Client: A helical arginine on my target, a bacterial Uma2 family endonuclease, pairs with a glutamate on my nanobody.

Target: MSTAARPLPYMPTFLNEASMAKFSTARYDRIVETGLLTPEDNVELLENYVVLKMSKNPAHDGTALRVRKRLTRALSPGWDIREQGTLALSDSRPEPDFSVVREDPSDYTTRHPTATDTALVIEIANTSIQRDKARIYARAGLVCYWIVNLEDRRIEVHTQPSGPGDSPAYASVQTFAPGDTVPLVLDGATVAAIPAADLLP

Starting nanobody: EVQLQESGGGLVQAGGSLRLSCAASGRTSGIRIMGWFRQAPGKEREFVAEISTSNGNTYYADSVKGRFTISRDNAKNTVYLQMNSLKPEDTAVYYCAALDISPRVRSYWGQGTQVTVSS

Backbone model:
């Protein structure tokens, strides 16, 4: 007697591993604050999963140097640049390559910046993964997200985040190639225009 | 992969002591945190204590601070939970857990060991 294929109980392979590695933000923060995980462990928390951060190579690090130089020169009083600094989001503790945050009286020594503290996040993509982070940032309402796309040699500026929901996304994506200038927008005002060629290797 | 084997559970009178052991075997080189959780009947699994395998830092649930001590034998990939001043409220199945971060992030759980504290 043929058994028609029945739908299996739907536990995707990653869900078994993910459910065993799923951490609340409170548990993750505790583990980091008490030193049970250290920066040398090279992890971050994404959608309640502890994940390894991507390996870096000369193209990534060289681009980061260019971004740091241009942001530092362009930034106005009232804003600070964080590099690899943790953001406190509702289900995630990402450590983006760069974030531009409002100045804090303690320089964030007592708390991580939230999405409302943050005007811009920049991720340098040497390969394909940063679109998954776009979902996380859009859910959090992070107003501006740049992907410095090394593969395609362009800067993708994502704006108009959807906020929470089942399919979070940015409603607007503008791309800038070498030859274009990228507006640095803080609190709705363009504060600088950065030649894309200055950021892209 | 990683296997975790608990031992040391049993029946003990309130005020007594018990020592649980958890031995990790298999590909253990990526394990960075080991610890203990517990689950009483009809309740959710709750955190008890954890220890870093790299630097020995520890953290305890408030309900067990001062009574329980987690420790580790580096040579044997084994963690211990010394449970003193036991209360009936400590009655539960105790599970060993490990967080492995290399080459991939995974959690592993043991089968559990029963601790029963009689009044």
């Amino acid at each position: 007697m043929s058994t028609a294929a029945r739908p299996l109980p739907y536990m995707p392979t990653f869900l078994n591993e993910a459910s065993m590695a799923k951490f609340s933000t409170a548990r993750y923060d505790r583990i980091v604050e008490t030193g049970l995980l250290t920066p040398e462990d090279n992890v971050e928390l994404l959608e309640n999963y502890v994940v390894l951060k991507m390996s870096k190579n000369p193209a990534h690090d060289g681009t980061a140097l260019r971004v740091r130089k241009r942001l530092t020169r362009a930034l106005s009083p009232g804003w600070d640049i964080r590099e690899q600094g943790t953001l406190a989001l509702s289900d995630s503790r990402p450590e983006p390559d760069f974030s531009v945050v409002r100045e804090d009286p303690s320089d964030y020594t007592t708390r991580h910046p939230t999405a409302t503290d943050t005007a811009l996040v920049i991720e340098i993509a040497n390969t394909s993964i940063q679109r998954d982070k776009a979902r996380i940032y859009a859910r959090a309402g992070l107003v501006c997200y740049w992907i410095v796309n090394l593969e395609d040699r362009r800067i993708e500026v994502h704006t108009q985040p959807s906020g929470p929901g089942d399919s979070p996304a940015y409603a607007s994506v503008q791309t800038f190639a070498p030859g274009d200038t990228v507006p640095l927008v803080l609190d709705g005002a363009t504060v600088a225009a950065i030649p894309a060629a200055d950021l892209l290797p | 992969e990683v296997q975790l084997q608990e031992s040391g559970g049993g029946l003990v009178q309130a005020g007594g002591s018990l020592r649980l052991s958890c031995a990790a075997s298999g590909r253990t080189s990526g394990i960075r945190i080991m610890g203990w959780f517990r689950q009483a009947p009809g309740k959710e699994r709750e955190f008890v204590a954890e220890i870093s395998t790299s630097n020995g830092n520890t953290y305890y649930a408030d309900s067990v601070k001062g009574r329980f001590t987690i420790s580790r034998d580096n040579a044997k990939n084994t963690v211990y939970l010394q449970m003193n001043s036991l209360k009936p409220e400590d009655t539960a199945v105790y599970y060993c857990a490990a967080l492995d971060i290399s080459p991939r992030v995974r959690s592993y759980w043991g089968q559990g060991t029963q601790v029963t504290v009689s009044s």

What surrounds that pair?

Consultant: With sequential numbering rather than an antibody scheme, that is target R27 and binder E50. Nearby, the binder's CDR2 loop covers target R30 and T34 to L36, CDR1 meets target L37 and D41, and CDR3 reaches target F23, D41, V50 and V51. All structures and outcomes here come from computation, so experiments might tell a different story.

Client: What do Y59S in CDR2 and P103R and F104's arrival through R104F in CDR3 do together?

Consultant: Predicted binding is stronger, and this variant becomes the current lead. Y59 lay against target R30 and L36, whereas serine hydrogen-bonds to R30 and touches T34. F104 finds target A18, where arginine only grazed L52, and position 103 stays peripheral. Binder N57 gains a hydrogen bond to target G35's backbone but leaves L36, and binder R32 loses its packing on target D41. No single replacement can take the credit.

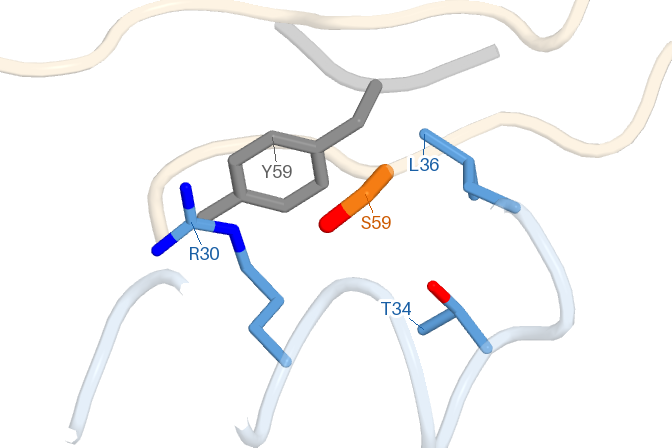
Y59S beside target R30, T34 and L36, with the old side chain gray, the new one orange and target residues blue. The close-ups each come from a single predicted structure, whose polar contacts are dashed; the text counts only contacts that most of the models share.

Client: With those three carried forward, how about F104L?

Consultant: Predicted binding is about the same, so the lead stands. Leucine gives up the contact with target A18 and only brushes N16, suggesting that an aromatic ring is optional here.

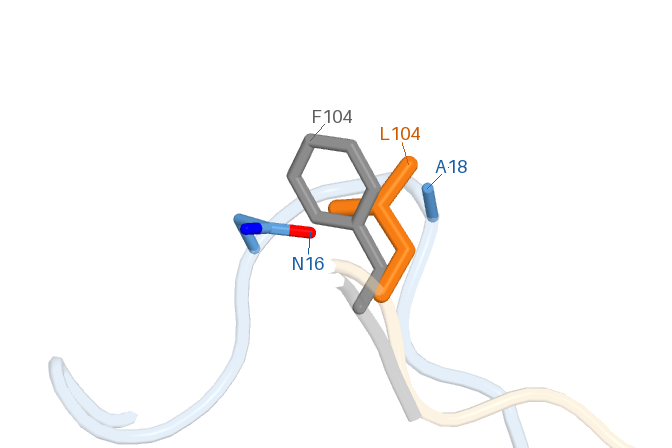
F104L with target N16 and A18.

Client: And S102R, in the same loop?

Consultant: It makes little difference to predicted binding and is not kept. Serine and arginine both merely skim target L52, so the added charge has no evident partner.

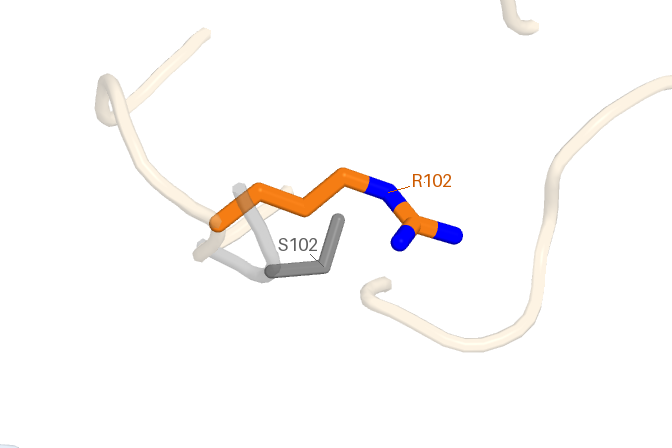
S102R, with no target residue close enough to draw.

Client: What about S107H, toward the end of CDR3?

Consultant: This is predicted to diminish binding. Serine rests on target A21; histidine keeps that contact, reaches F23 and makes a backbone hydrogen bond with S19. However, binder E50 loses a salt bridge to target R30, and binder N57 its bond to G35. Those distant losses may outweigh the local gains.

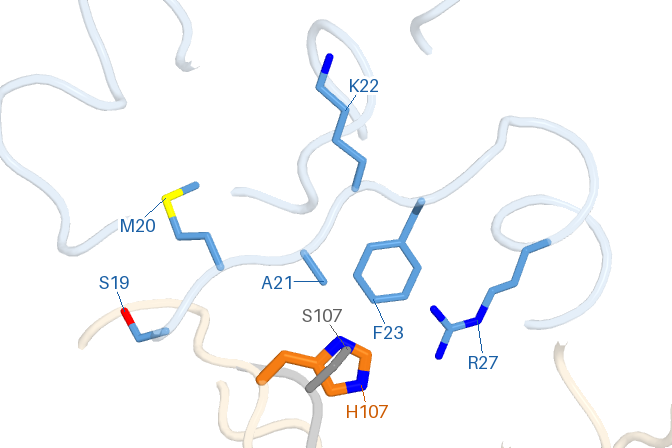
S107H with target S19 through F23 and R27.

Client: Suppose N57L in CDR2 comes with F104R and V105I?

Consultant: Predicted binding is far weaker, with no reliable docking arrangement. In the current lead, N57 hydrogen-bonds to the backbone of target T34 and G35, F104 touches A18, and V105 bonds backbone to backbone with M20 while lying against V50 to L52. Leucine lacks asparagine's polar amide, but the three effects are entangled.

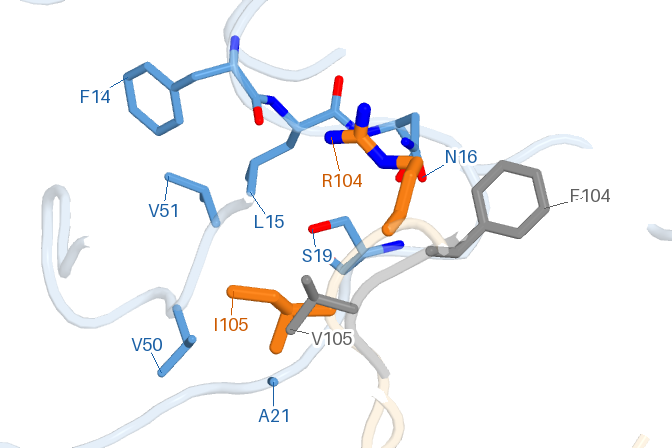
V105I and F104R laid onto the earlier pose, near target N16, S19, A21, V50 and V51.

Client: How does R32L in CDR1 fare?

Consultant: Predicted binding holds roughly steady, and the lead keeps arginine. Its salt bridge to target D41 gives way to leucine packing on the same residue, so that charge pair seems dispensable.

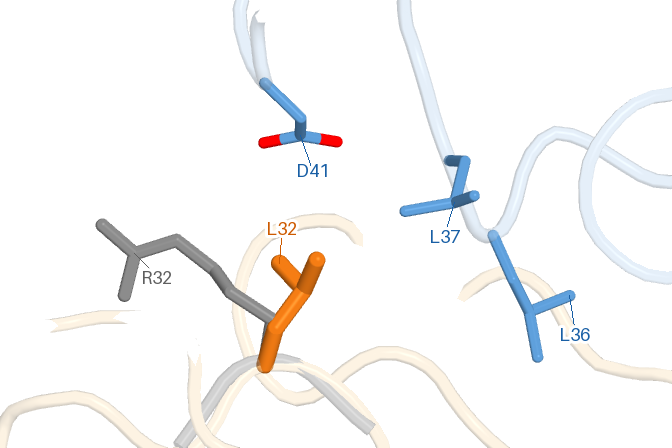
R32L with target L36, L37 and D41.

Client: What if S59Y is combined with I101V and F104S in CDR3?

Consultant: The combination is predicted to diminish binding greatly. The nanobody shifts: tyrosine touches target R30 without serine's hydrogen bond or T34 contact, position 101 moves from target D41 to V43, and S104 leaves target A18. Binder N57 trades its bond to target G35 for contact with L36. Trimming two hydrophobic side chains may loosen CDR3, though neither change is isolated.

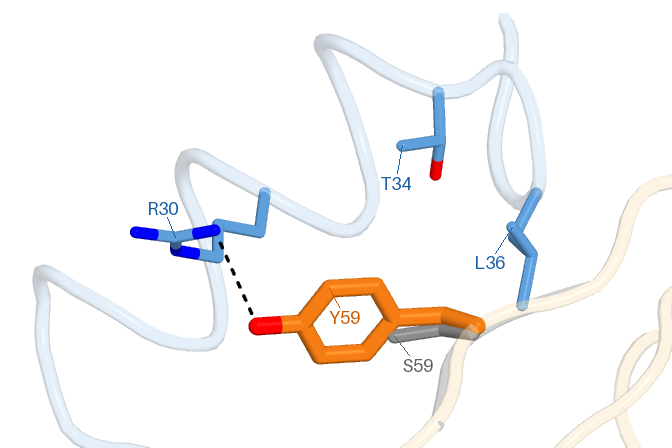
S59Y with target R30, T34 and L36, the old binder laid onto the new pose.

Client: And I101R alone?

Consultant: Predicted binding becomes much weaker, and the nanobody has no convincing placement. Isoleucine lies against target D41, which might seem to invite arginine. But hydrophobic target L37 is close too, and a long, charged side chain probably fits that spot poorly.

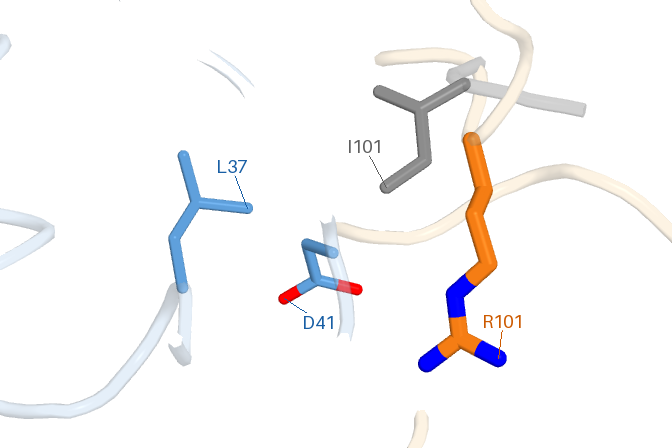
I101R laid onto the earlier pose, with target L37 and D41.

Client: What comes of S52W and N57M in CDR2, plus V105L?

Consultant: Much weaker predicted binding, without a dependable model of the complex. In the lead, little S52 sits against target L36, N57 bonds to the neighboring backbone, and V105 meets the target strand at V50 to L52. Crowding or lost hydrogen bonds could each be responsible.

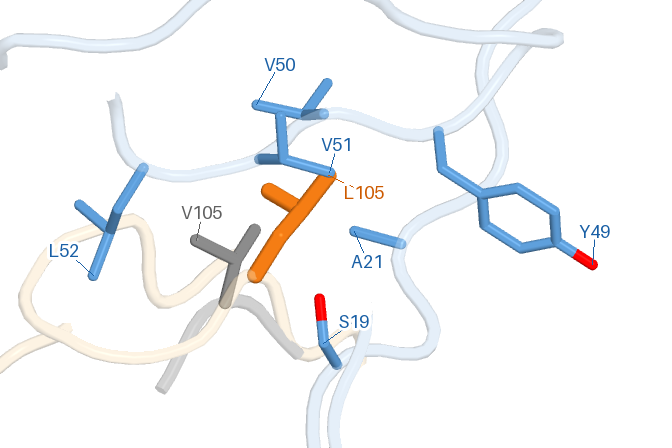
V105L laid onto the earlier pose, near target S19, A21 and Y49 through L52.

Client: What does F104R do by itself?

Consultant: It is predicted to diminish binding sharply, leaving the docking uncertain. Phenylalanine touches target A18, and since leucine is tolerated, this spot apparently prefers a hydrophobic group to a positive charge. This replacement could alone account for the result with N57L and V105I, so those two remain unjudged.

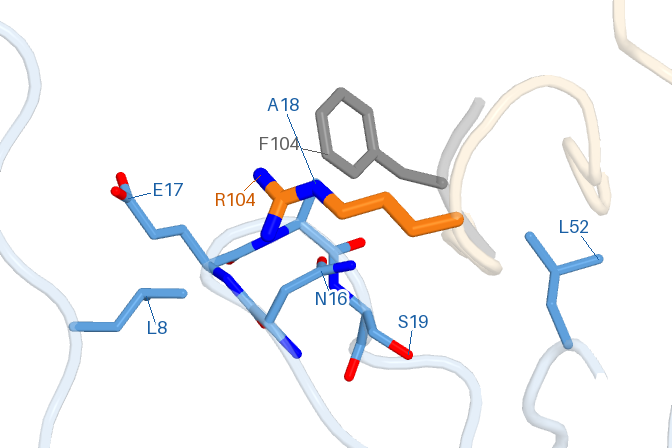
F104R laid onto the earlier pose, near target N16 through S19 and L52.

Client: How about S107A?

Consultant: Predicted binding is weaker. Alanine still touches target A21, but the nanobody shifts. Binder E50 exchanges its salt bridge with target R30 for contacts with I31 and L36, while binder N57 loses its bond to G35 and binder S59 leaves T34. Serine's hydroxyl may help position the loop, though the contacts don't show how.

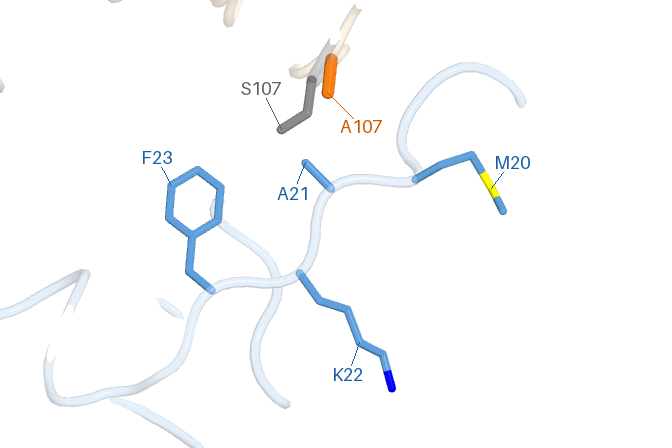
S107A with target M20 through F23.

Client: And S107K?

Consultant: Lysine is predicted to diminish binding severely, and no trustworthy pose emerges. With histidine and alanine also unfavorable, the spot beside target A21 seems to need something both small and polar.

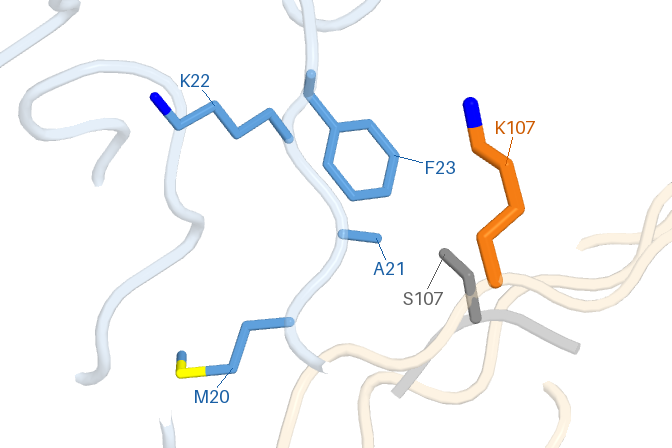
S107K with target M20 through F23.

Client: Back in CDR2, what about S59A?

Consultant: Predicted binding is essentially unchanged, so serine stays. Alanine loses the hydrogen bond to target R30 but still fits against R30 and T34. Small size may matter more here than the hydroxyl.

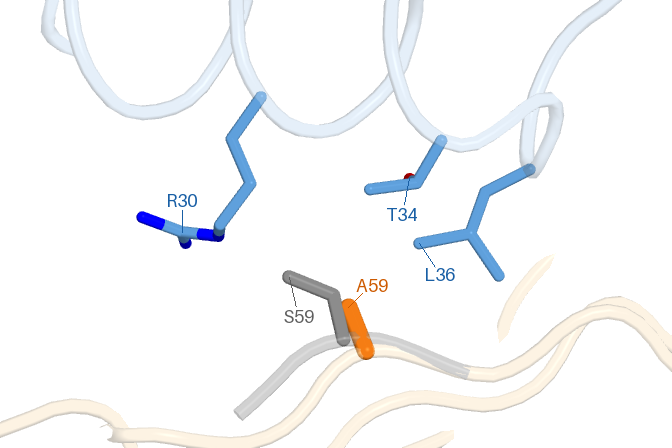
S59A with target R30, T34 and L36.

Client: What happens with I33L in CDR1, N57G and I101Y?

Consultant: Together they are predicted to diminish binding heavily, and the nanobody cannot be placed with confidence. The lead's I33 nestles among target I31, L36 and L37. Reshaping it, removing the amide beside target G35 and putting a ring beside target D41 are all plausible causes.

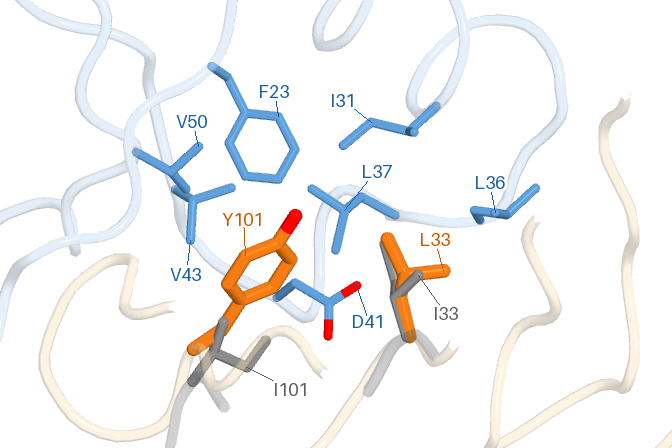
I101Y and I33L laid onto the earlier pose, near target I31, L36, L37, D41 and V43.

Client: And I51F in CDR2, with L99F and F104L in CDR3?

Consultant: Predicted binding is far weaker, with no settled pose. Since F104L is neutral alone, suspicion falls on the new rings. I51 hardly reaches target L36, so phenylalanine might disturb the nanobody's own packing, while F99 might crowd target F23, which leucine contacts.

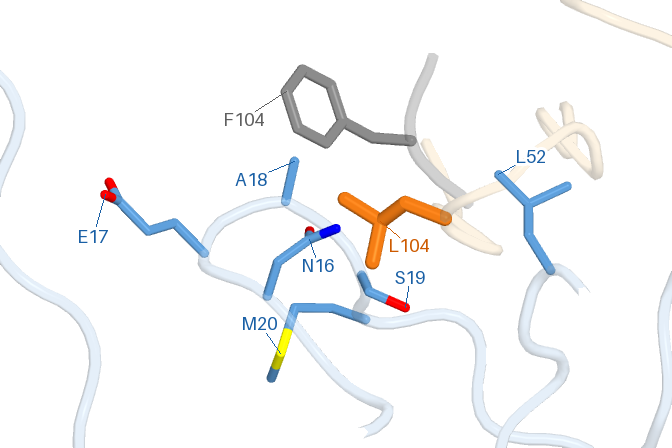
F104L laid onto the earlier pose, near target N16 through M20 and L52.

Client: What about I33M, L99T and V105Y?

Consultant: This variant is predicted to diminish binding drastically, and its placement is unresolved. It alters three hydrophobic contacts at once: I33 with target I31, L36 and L37, L99 with target F23, and V105 with the target strand. Their separate contributions are unknown.

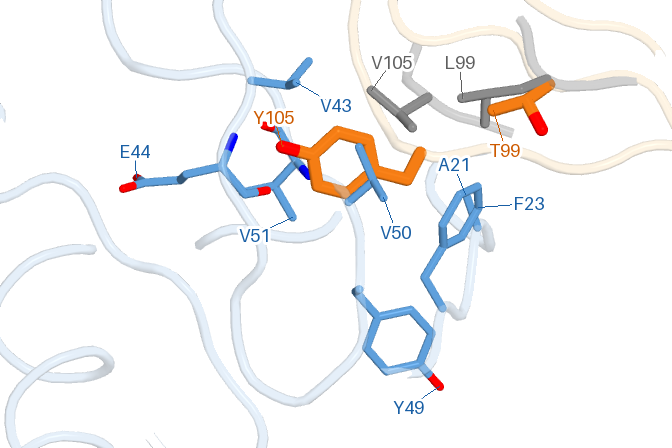
V105Y and L99T laid onto the earlier pose, near target F23, V43, V50 and V51.

Client: How does S54R in CDR2 turn out?

Consultant: It is predicted to boost binding, and the variant becomes the current lead. Serine has no lasting target contact, whereas arginine reaches target E40 and forms a salt bridge. Binder I101 also gains contact with target V43. The long side chain likely helps by pairing with a free acid without displacing a useful contact.

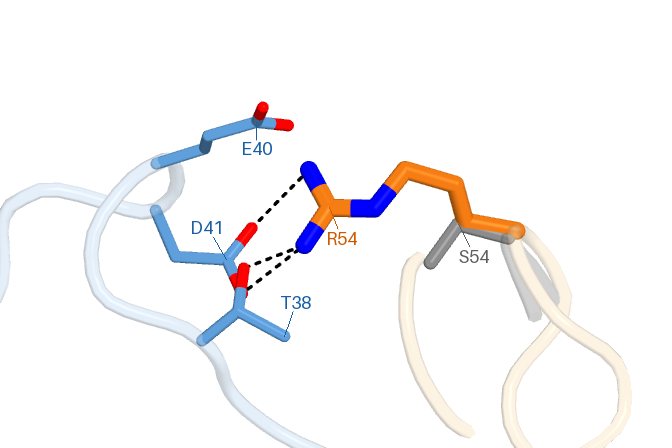
S54R with target T38, E40 and D41.

Client: Keeping that, what do I51F, S52D and S59D do?

Consultant: Predicted binding is much weaker, and no credible pose remains. In the lead, S52 touches target L36, S59 touches T34, and I51 scarcely meets the target. Aspartates may be costly to bury there, even with target R30 nearby, but I51F clouds that reading.

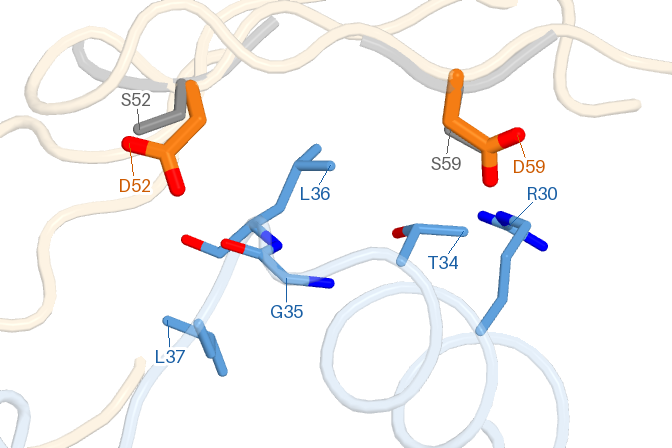
S59D and S52D laid onto the earlier pose, with target R30 and T34 through L37.

Client: Which design is best overall?

Consultant: The one carrying S54R, Y59S, P103R and R104F. Its predicted binding is far stronger than the starting nanobody's, with moderate confidence in the modelled interface.

Final nanobody: EVQLQESGGGLVQAGGSLRLSCAASGRTSGIRIMGWFRQAPGKEREFVAEISTRNGNTSYADSVKGRFTISRDNAKNTVYLQMNSLKPEDTAVYYCAALDISRFVRSYWGQGTQVTVSS

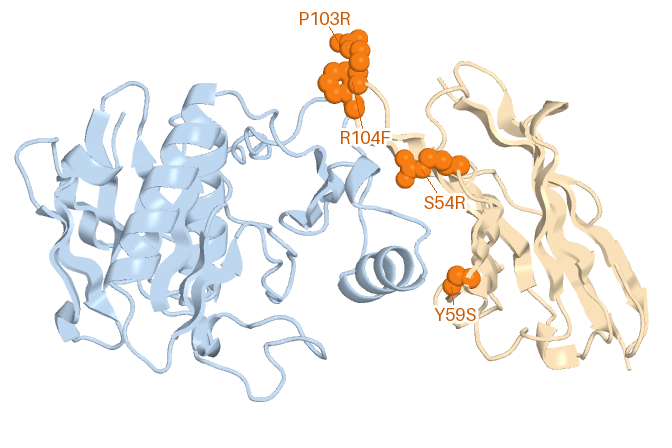
The final complex, with the target pale blue, the binder pale orange and side chains that differ from the start as orange spheres.

Client: So what does this target want from a binder?

Consultant: The predictions favor well-placed charges around a hydrophobic center. Binder E50 pairs with target R27 and R30, beside framework residues F37 and F47, and binder R54 pairs with target E40. Binder I33 covers target I31, L36 and L37, L99 meets F23, I101 meets D41 and V43, and V105 lies on V50 to L52, although of these four only I101 is changed alone.

They also favor phenylalanine or leucine at binder position 104, serine at 107, and serine or alanine at 59, while 32 and 102 look more forgiving. Avoid arginine at 101 or 104 and histidine, alanine or lysine at 107, and be wary of combining bulky or acidic replacements where CDR2 meets target T34 to L36.